Q: The target is the B5 domain of the phenylalanine--tRNA ligase beta subunit from Anaplasma marginale.

Target sequence: SEGRVISFNPDSVGVIGSVEIEREEILRILTALGFDVNADKDRQWEVSVPSWRLADVRSSFDVVEEVLRMHGYDKVQE

Starting antibody Fv: VH: EVKLVESGGGLVKPGGSLKLSCAASGFTFSSYHMSWVRQSPEKRLEWVAEVTRGGGKQYYPDTVTGRFTISRDNAKNILYLEMSSLRSEDTAMYYCTRNGQSPDSLGTFEYWGQGTLVTVSA VL: DILLTQSPASLSASVGETVTITCRASENVEYLLAWYQQKQGKSPQLLVYNADILAEGVPSRFSGSGSDTQFSLKINTLQPEDFGTYYCQHSYGSPLTFGGGTKLEIK

Here is the predicted structure of the unmutated complex.
């Protein structure tokens, strides 16, 4: 009963990370990491934080960081 | 010293076209989302276009969708607004704006140019 | 579209007074509300973002508050340079919309 829903603009990933990343890739990464994402709105997505991540994913900045970390890891593996 | 200088406004007849330009300096242009905001003679403010830092995605309200196109040239540090099928209600001062860079400020307009006037009149 | 309704539409006040203007959103916009000041003959300038964070260089006599659907901008100890028009603006969803403005005139 202590779920957390975080609202964020997915376009902030590219701005903060200084990278070109598609919204579809942002959605894929978050879903693969176990987040449940409501992407119906064009500016603010809603991200439900899985129970095992509640301690370390608390804000929109944390969500953006999770995407950037996974995106950077994928680039290194190439 | 962020500087945004708009140009290209003028008098045009209904159904006409104009292309506005905004020269940007004093910051890394390609790191920021950019927007156009207009102000009517009645002083109402309306956001009319936004483009992502790389130019890959554009957003418009329904009032201008299909008639206005925002674009950017990151090599020249210029933001553009192409306007077609102009109507009298498009008469306004058009401002070039720089969006914020945080998740909390991405949709705010941090810096504004001085504006360029577009008058649509028969 | 999210409608922002500002109150009052106009306001007269004397230098030294404290004034409060409000912005009501037709839908929950969380904290994603900004305030702008437009002085006569000038372009708007950002005062407040995220409901209560002052933009760089903005005097501390300005303060923003509120969340969700009810927001306020307070100006303590009104100065002559504070007259002009104030606009709220949300960034929660598309389209981004502004309030209709509050014109502040000095008595």
């Amino acid at each position: 009963s202590e779920g957390r829903v975080i609202s964020f603009n997915p376009d902030s990933v590219g701005v903060i990370g200084s990278v070109e990343i598609e919204r579809e890739e942002i959605l894929r990464i978050l879903t693969a990491l176990g987040f449940d994402v409501n992407a119906d709105k064009d500016r603010q997505w809603e991200v439900s934080v899985p129970s095992w991540r509640l301690a370390d994913v608390r804000s929109s900045f944390d969500v953006v960081e999770e995407v950037l970390r996974m995106h950077g890891y994928d680039k290194v593996q190439e | 010293e962020v500087k945004l200088v708009e140009s290209g406004g003028g008098l045009v007849k209904p159904g006409g076209s104009l292309k506005l330009s905004c020269a940007a300096s004093g910051f890394t242009f390609s790191s920021y989302h950019m927007s156009w905001v207009r102000q009517s003679p009645e002083k109402r403010l309306e956001w009319v276009a936004e483009v992502t830092r790389g130019g890959g995605k554009q957003y418009y309200p329904d009032t201008v969708t299909g008639r206005f196109t925002i674009s950017r040239d990151n090599a020249k540090n210029i933001l553009y607004l192409e306007m077609s099928s102009l109507r009298s209600e498009d008469t306004a001062m058009y401002y070039c704006t720089r969006n914020g860079q945080s998740p909390d400020s991405l949709g705010t307009f941090e810096y504004w140019g001085q504006g360029t006037l577009v008058t649509v009149s028969a | 579209d999210i409608l922002l309704t500002q109150s009052p539409a106009s306001l007269s006040a004397s230098v030294g007074e404290t004034v409060t203007i409000t912005c009501r959103a037709s839908e929950n916009v969380e904290y994603l509300l900004a305030w702008y000041q437009q002085k006569q003959g000038k372009s708007p300038q950002l005062l407040v973002y995220n409901a209560d964070i002052l933009a760089e260089g903005v005097p501390s006599r300005f303060s923003g508050s509120g969340s969700d659907t009810q927001f306020s901008l307070k100006i303590n100890t009104l100065q002559p340079e504070d007259f002009g028009t104030y606009y709220c603006q949300h960034s929660y969803g598309s389209p981004l919309t502004f309030g209709g403005g509050t014109k502040l005139e000095i008595k």

A: All structures and binding outcomes here are computed predictions, not measurements.

Q: Numbering each chain sequentially, VL G93 in CDR-L3 only grazes target D42 and R43. True or false: VL G93D would cost some binding.

A: False; predicted binding improves, and this variant becomes the reference. The aspartate rests against target K41 and hydrogen-bonds to the backbone of D42 and R43, probably anchoring that loop.

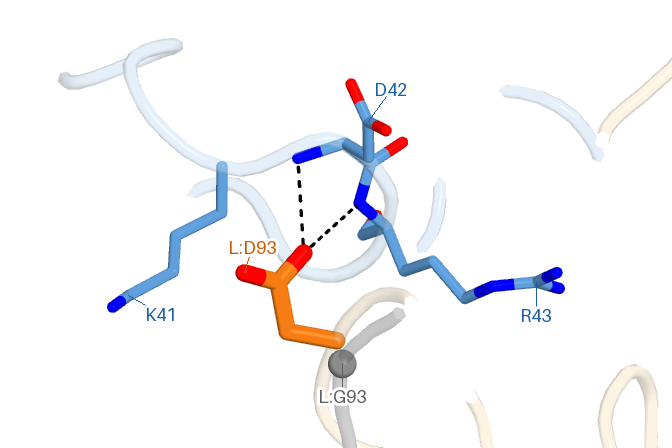
VL G93D, with the old residue gray, the new one orange, and target K41, D42 and R43 blue. Only one of the repeated predictions is pictured each time, with dashes for its possible hydrogen bonds; the description keeps to bonds found in a majority of the models.

Q: VL L32 touches target Q44, while VL Y92, D93 and L96 line the target's K41–Q44 loop. Does combining VL L32Q, Y92L, D93W and L96D strengthen or weaken the complex?

A: It weakens it greatly in the prediction, leaving no reliable pose. Replacing so many of the loop's partners may be too disruptive, though no single substitution can be blamed.

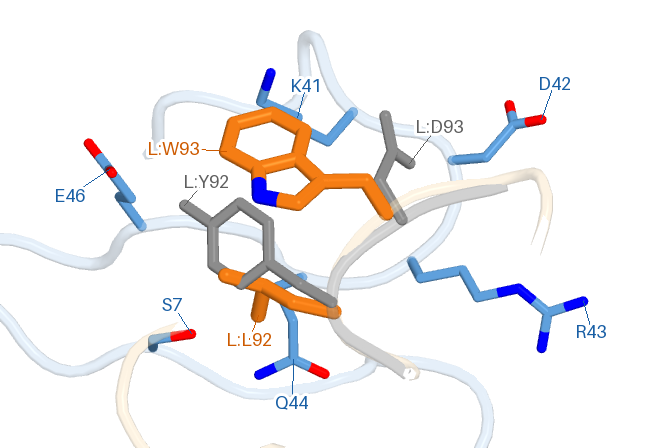
VL Y92L and D93W overlaid on the reference pose, beside target K41–Q44.

Q: VH S31 grazes target V15; VH P103 nestles among target S12, I16, S60 and F61; VL E30 hydrogen-bonds to target S7; VL L96 touches target R43. What is the net effect of VH S31N and P103S with VL E30I and L96G?

A: A large predicted loss. VH S103 bonds to the target N9 backbone but loses proline's packing, and the VL substitutions give up their hydrogen bond and packing. Any of these losses could contribute.

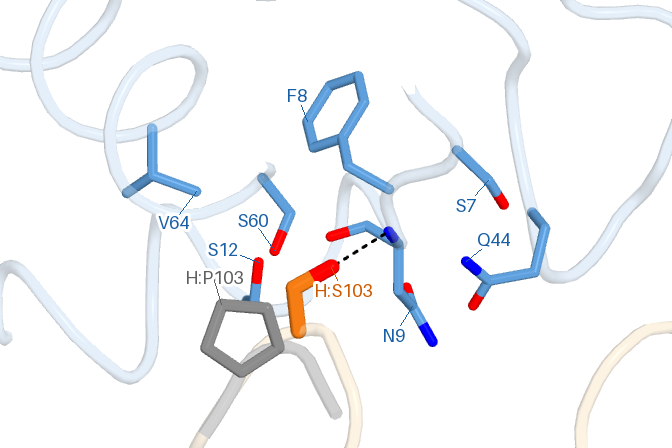
VH P103S near target N9, S12 and S60.

Q: VH E50 in CDR-H2 forms a salt bridge with target R43 but lies near acidic target D11. Is the binder worse after VH E50L?

A: Yes, it is predicted to bind far worse, with no dependable pose. The salt bridge, which leucine cannot make, probably outweighs any repulsion.

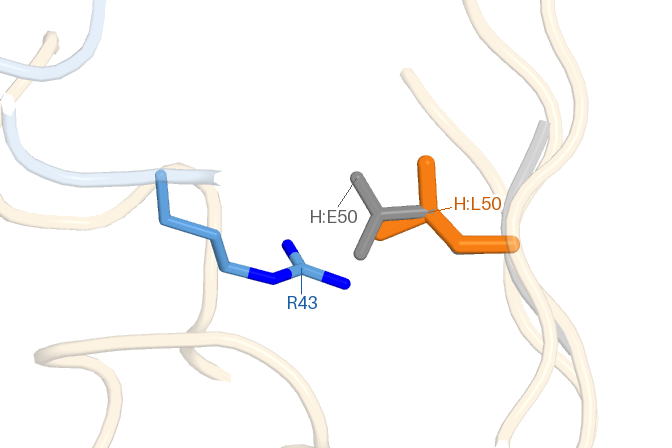
VH E50L overlaid on the reference pose, beside target R43.

Q: VH Q101 rests on target V15, and VL L32 on target Q44. Give me a call on VH Q101L with VL L32S: keep, cut, or indifferent?

A: Cut; predicted binding worsens. The new leucine only brushes target V15 and the small serine makes no lasting contact, so reduced packing is the likely cost.

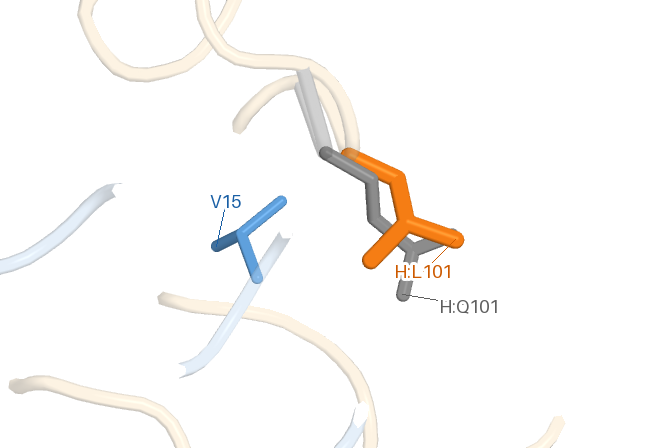
VH Q101L beside target V15, with the reference overlaid on the variant's pose.

Q: VH R53 touches target V15 and S18 and pairs with E20; VH L106 lies against target N9, D11, S12 and V15. Is the VH R53V plus L106K variant predicted to bind more strongly?

A: No, far more weakly, and no trustworthy pose emerges. Removing a salt bridge, burying lysine's charge, or both could be responsible.

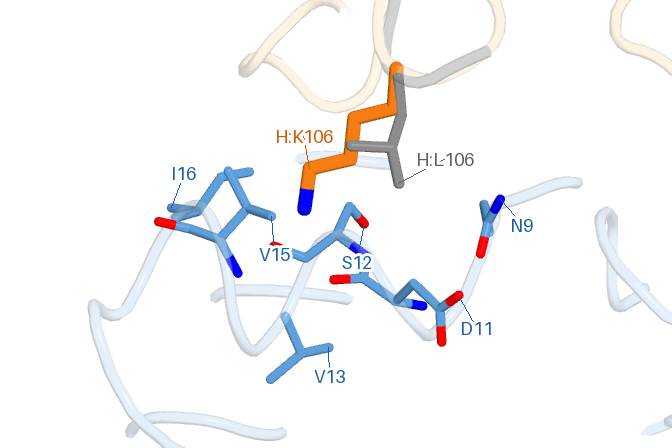
VH L106K overlaid on the reference pose, near target N9, D11, S12 and V15.

Q: VL Y92 leans on target K41 and Q44. True or false: VL Y92I would cost some binding.

A: False; predicted binding is about the same, and the reference stays. Isoleucine still touches target Q44, suggesting the aromatic ring is dispensable.

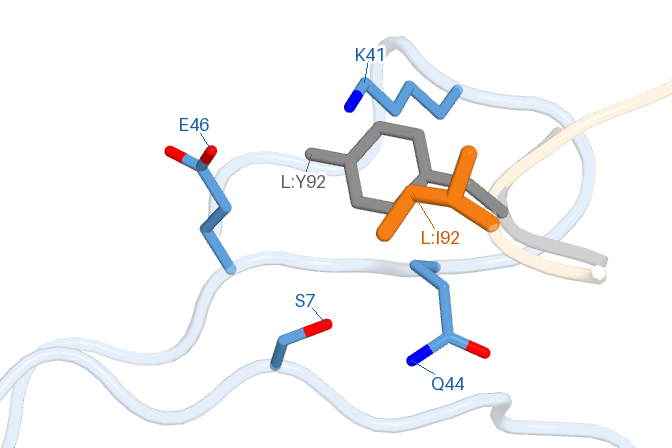
VL Y92I near target K41 and Q44.

Q: VH E50 pairs with target R43, VH T52 grazes target D11, and VL L32 touches target Q44. VL S94 touches target D42 and hydrogen-bonds to R43. Do VH E50H and T52Y with VL L32D and S94D strengthen or weaken the complex?

A: They weaken the modelled complex sharply. Without a credible pose the cause is uncertain, though losing VH E50 again is a plausible contributor.

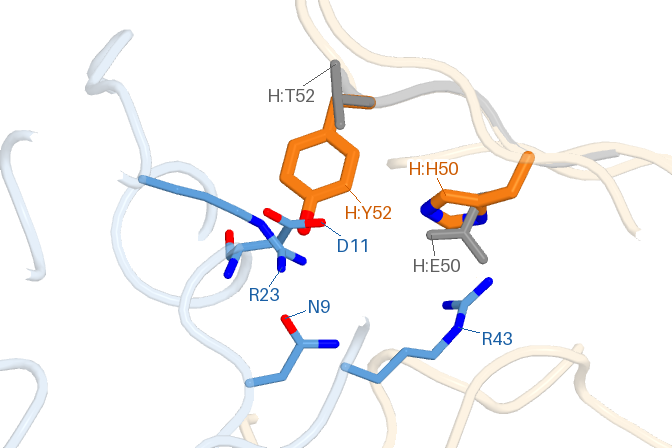
VH T52Y and E50H overlaid on the reference pose, near target D11, R23 and R43.

Q: What is the net effect of VL S94D alone, replacing that serine against target D42 and R43?

A: A net loss in predicted binding. The aspartate gains a salt bridge to target R43 but sits near negative D42, and VL D93 loses its backbone hydrogen bonds. Repulsion probably unsettles the fit.

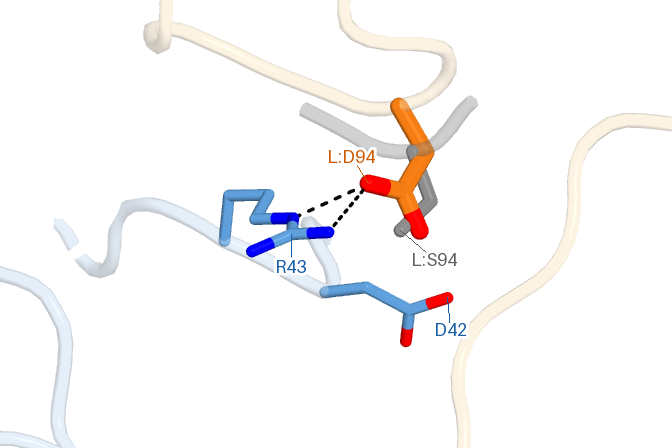
VL S94D beside target D42 and R43.

Q: VH R53 pairs with target E20 and, like VH Q101, touches target V15. VL S91 grazes target R43 and Q44, and VL S94 meets target D42 and R43. Is the binder worse after VH R53Q and Q101P with VL S91D and S94N?

A: No, it is predicted to bind better and becomes the reference. VH Q53 bonds to the target G14 backbone, while VH P101 makes no stable contact. VL D91 forms a salt bridge with target R43, and VL N94 hydrogen-bonds to target D42 and R43. These polar contacts may explain the gain, but none is isolated.

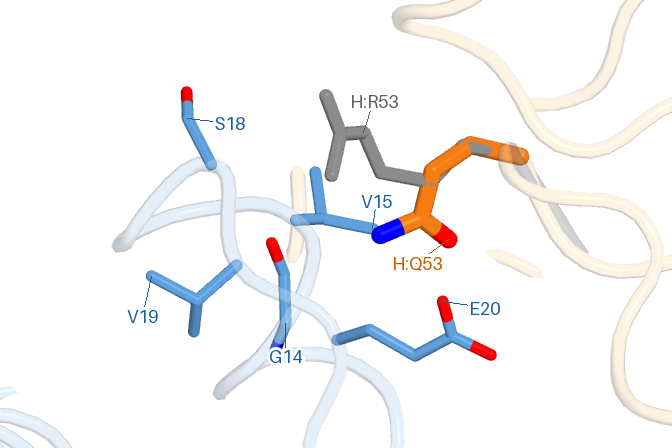
VH R53Q near target G14, V15 and E20.

Q: VL N94 now bonds to both target D42 and R43. Keep, cut, or indifferent on VL N94E?

A: Cut; predicted binding falls steeply. Like aspartate, glutamate pairs with target R43 but brings negative charge near D42, which a neutral side chain seems to suit better.

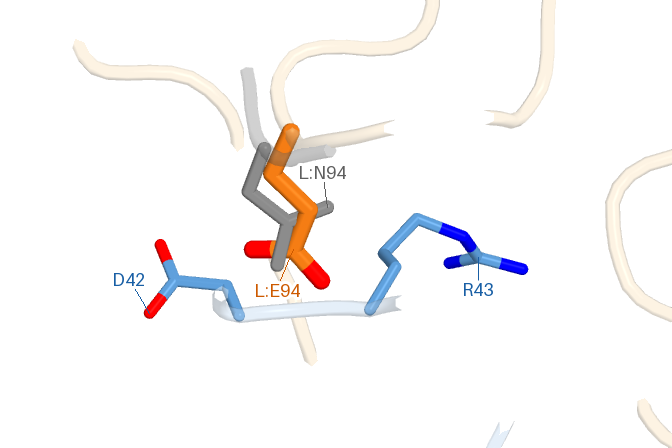
VL N94E beside target D42 and R43.

Q: VH P101 has no stable contact, VL E30 bonds to target S7, and VL D93 and N94 bond to target D42 and R43. Is VH P101A with VL E30D, D93S and N94D predicted to bind more strongly?

A: No, it appears much weaker. VL D30 and S93 lose those hydrogen bonds, VL D91 loses its salt bridge, and VL D94 puts an acid near target D42 again. The damage may be shared.

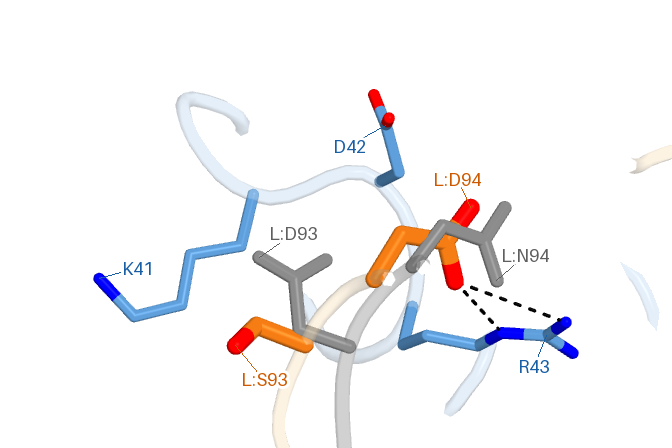
VL N94D and D93S near target K41, D42 and R43.

Q: VH G100 in CDR-H3 makes no consistent contact, and VL Y92 touches target K41 and Q44. True or false: VH G100I with VL Y92I would cost some binding.

A: False; predicted binding rises, making this the reference. VL I92 keeps both contacts and adds a backbone hydrogen bond with target Q44, while VH P103 gains one with target N9. VH I100 still lacks a lasting contact. Since VL Y92I alone was neutral earlier, VH I100 might shape its loop, but the background has also changed.

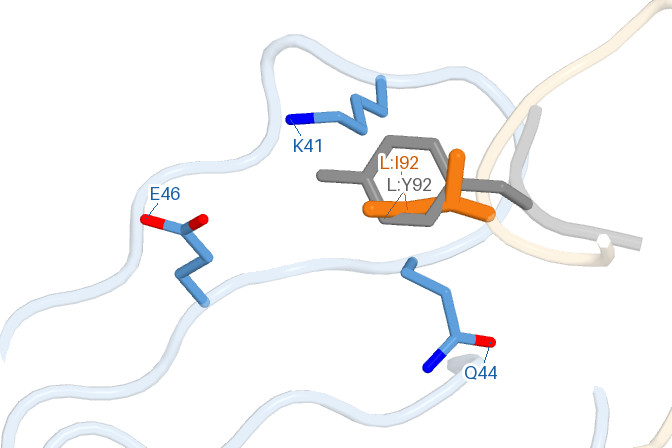
VL Y92I near target K41, Q44 and E46.

Q: In CDR-H3, VH D104 skims target Q44 and S60, and VH G107 skims target R43. Does VH D104E with G107S strengthen or weaken the complex?

A: It is predicted to weaken it greatly. The glutamate only brushes target S60. The serine bonds to target R43, yet VH P103 loses contacts with target S12 and Q44, suggesting a shifted loop.

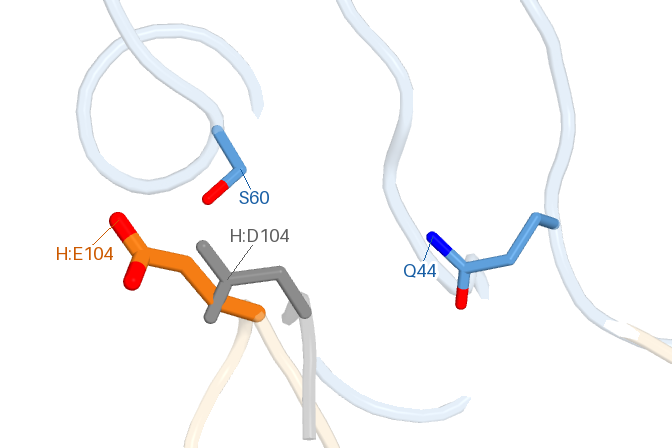
VH D104E near target Q44 and S60.

Q: VH K57 lies near the similarly charged target R23, and VH D104 skims target Q44 and S60. What is the net effect of VH K57R with D104E?

A: Essentially none is predicted, so the reference stays. Arginine touches target R23 but remains positive, and glutamate bonds to target S60 without evident benefit. This points suspicion at VH G107S in the previous variant.

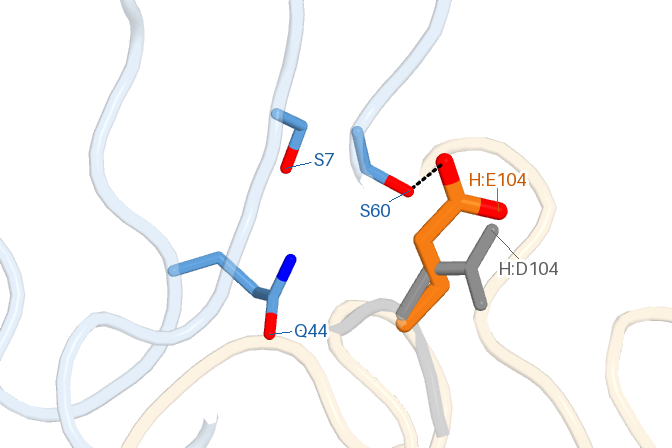
VH D104E near target S7, Q44 and S60.

Q: VH L106 sits against target N9, D11 and S12, and VH G107 grazes target R43. Is the binder worse after VH L106Y with G107S?

A: Yes, far worse by prediction. Tyrosine contacts target N9, S12 and V15, serine bonds to target R43, and VH P103 loses the same two contacts. The loop may need glycine's small size or flexibility, although VH G107S never appears alone.

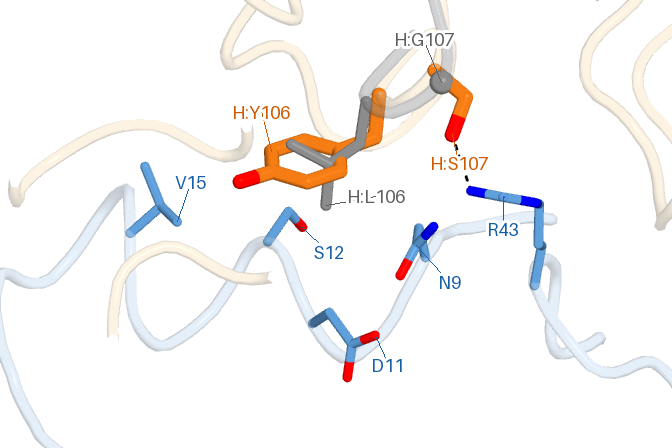
VH L106Y and G107S near target N9, S12, V15 and R43.

Q: Which design is best overall?

A: The one carrying VH R53Q, G100I and Q101P with VL S91D, Y92I, G93D and S94N. It is predicted to bind far better than the start, with a confidently modelled interface.

Final sequence: VH: EVKLVESGGGLVKPGGSLKLSCAASGFTFSSYHMSWVRQSPEKRLEWVAEVTQGGGKQYYPDTVTGRFTISRDNAKNILYLEMSSLRSEDTAMYYCTRNIPSPDSLGTFEYWGQGTLVTVSA VL: DILLTQSPASLSASVGETVTITCRASENVEYLLAWYQQKQGKSPQLLVYNADILAEGVPSRFSGSGSDTQFSLKINTLQPEDFGTYYCQHDIDNPLTFGGGTKLEIK

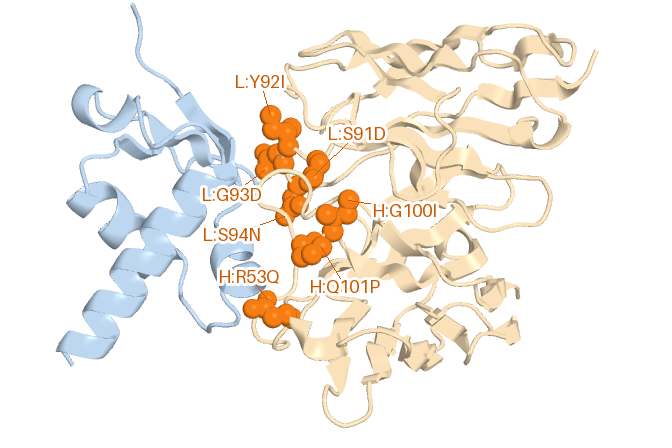
The final complex, with the target pale blue, the binder pale orange and substituted side chains as orange spheres.

Q: What does this target want from a binder?

A: The predictions favor a close hold on the target's K41–Q44 loop. Acidic VH E50 and VL D91 pair with target R43, VL D93 bonds to the loop's backbone, and hydrophobic VL L32, I92 and L96 supply packing. VL position 94 does best with a neutral hydrogen-bonding side chain.

Along the target's helices, they favor nonpolar packing from VH P103 and L106, with hydrogen bonds from VH Q53 and Y59, though no variant isolates these. They argue against losing the charge at VH E50, placing an acid at VL position 94 and, less certainly, replacing VH G107.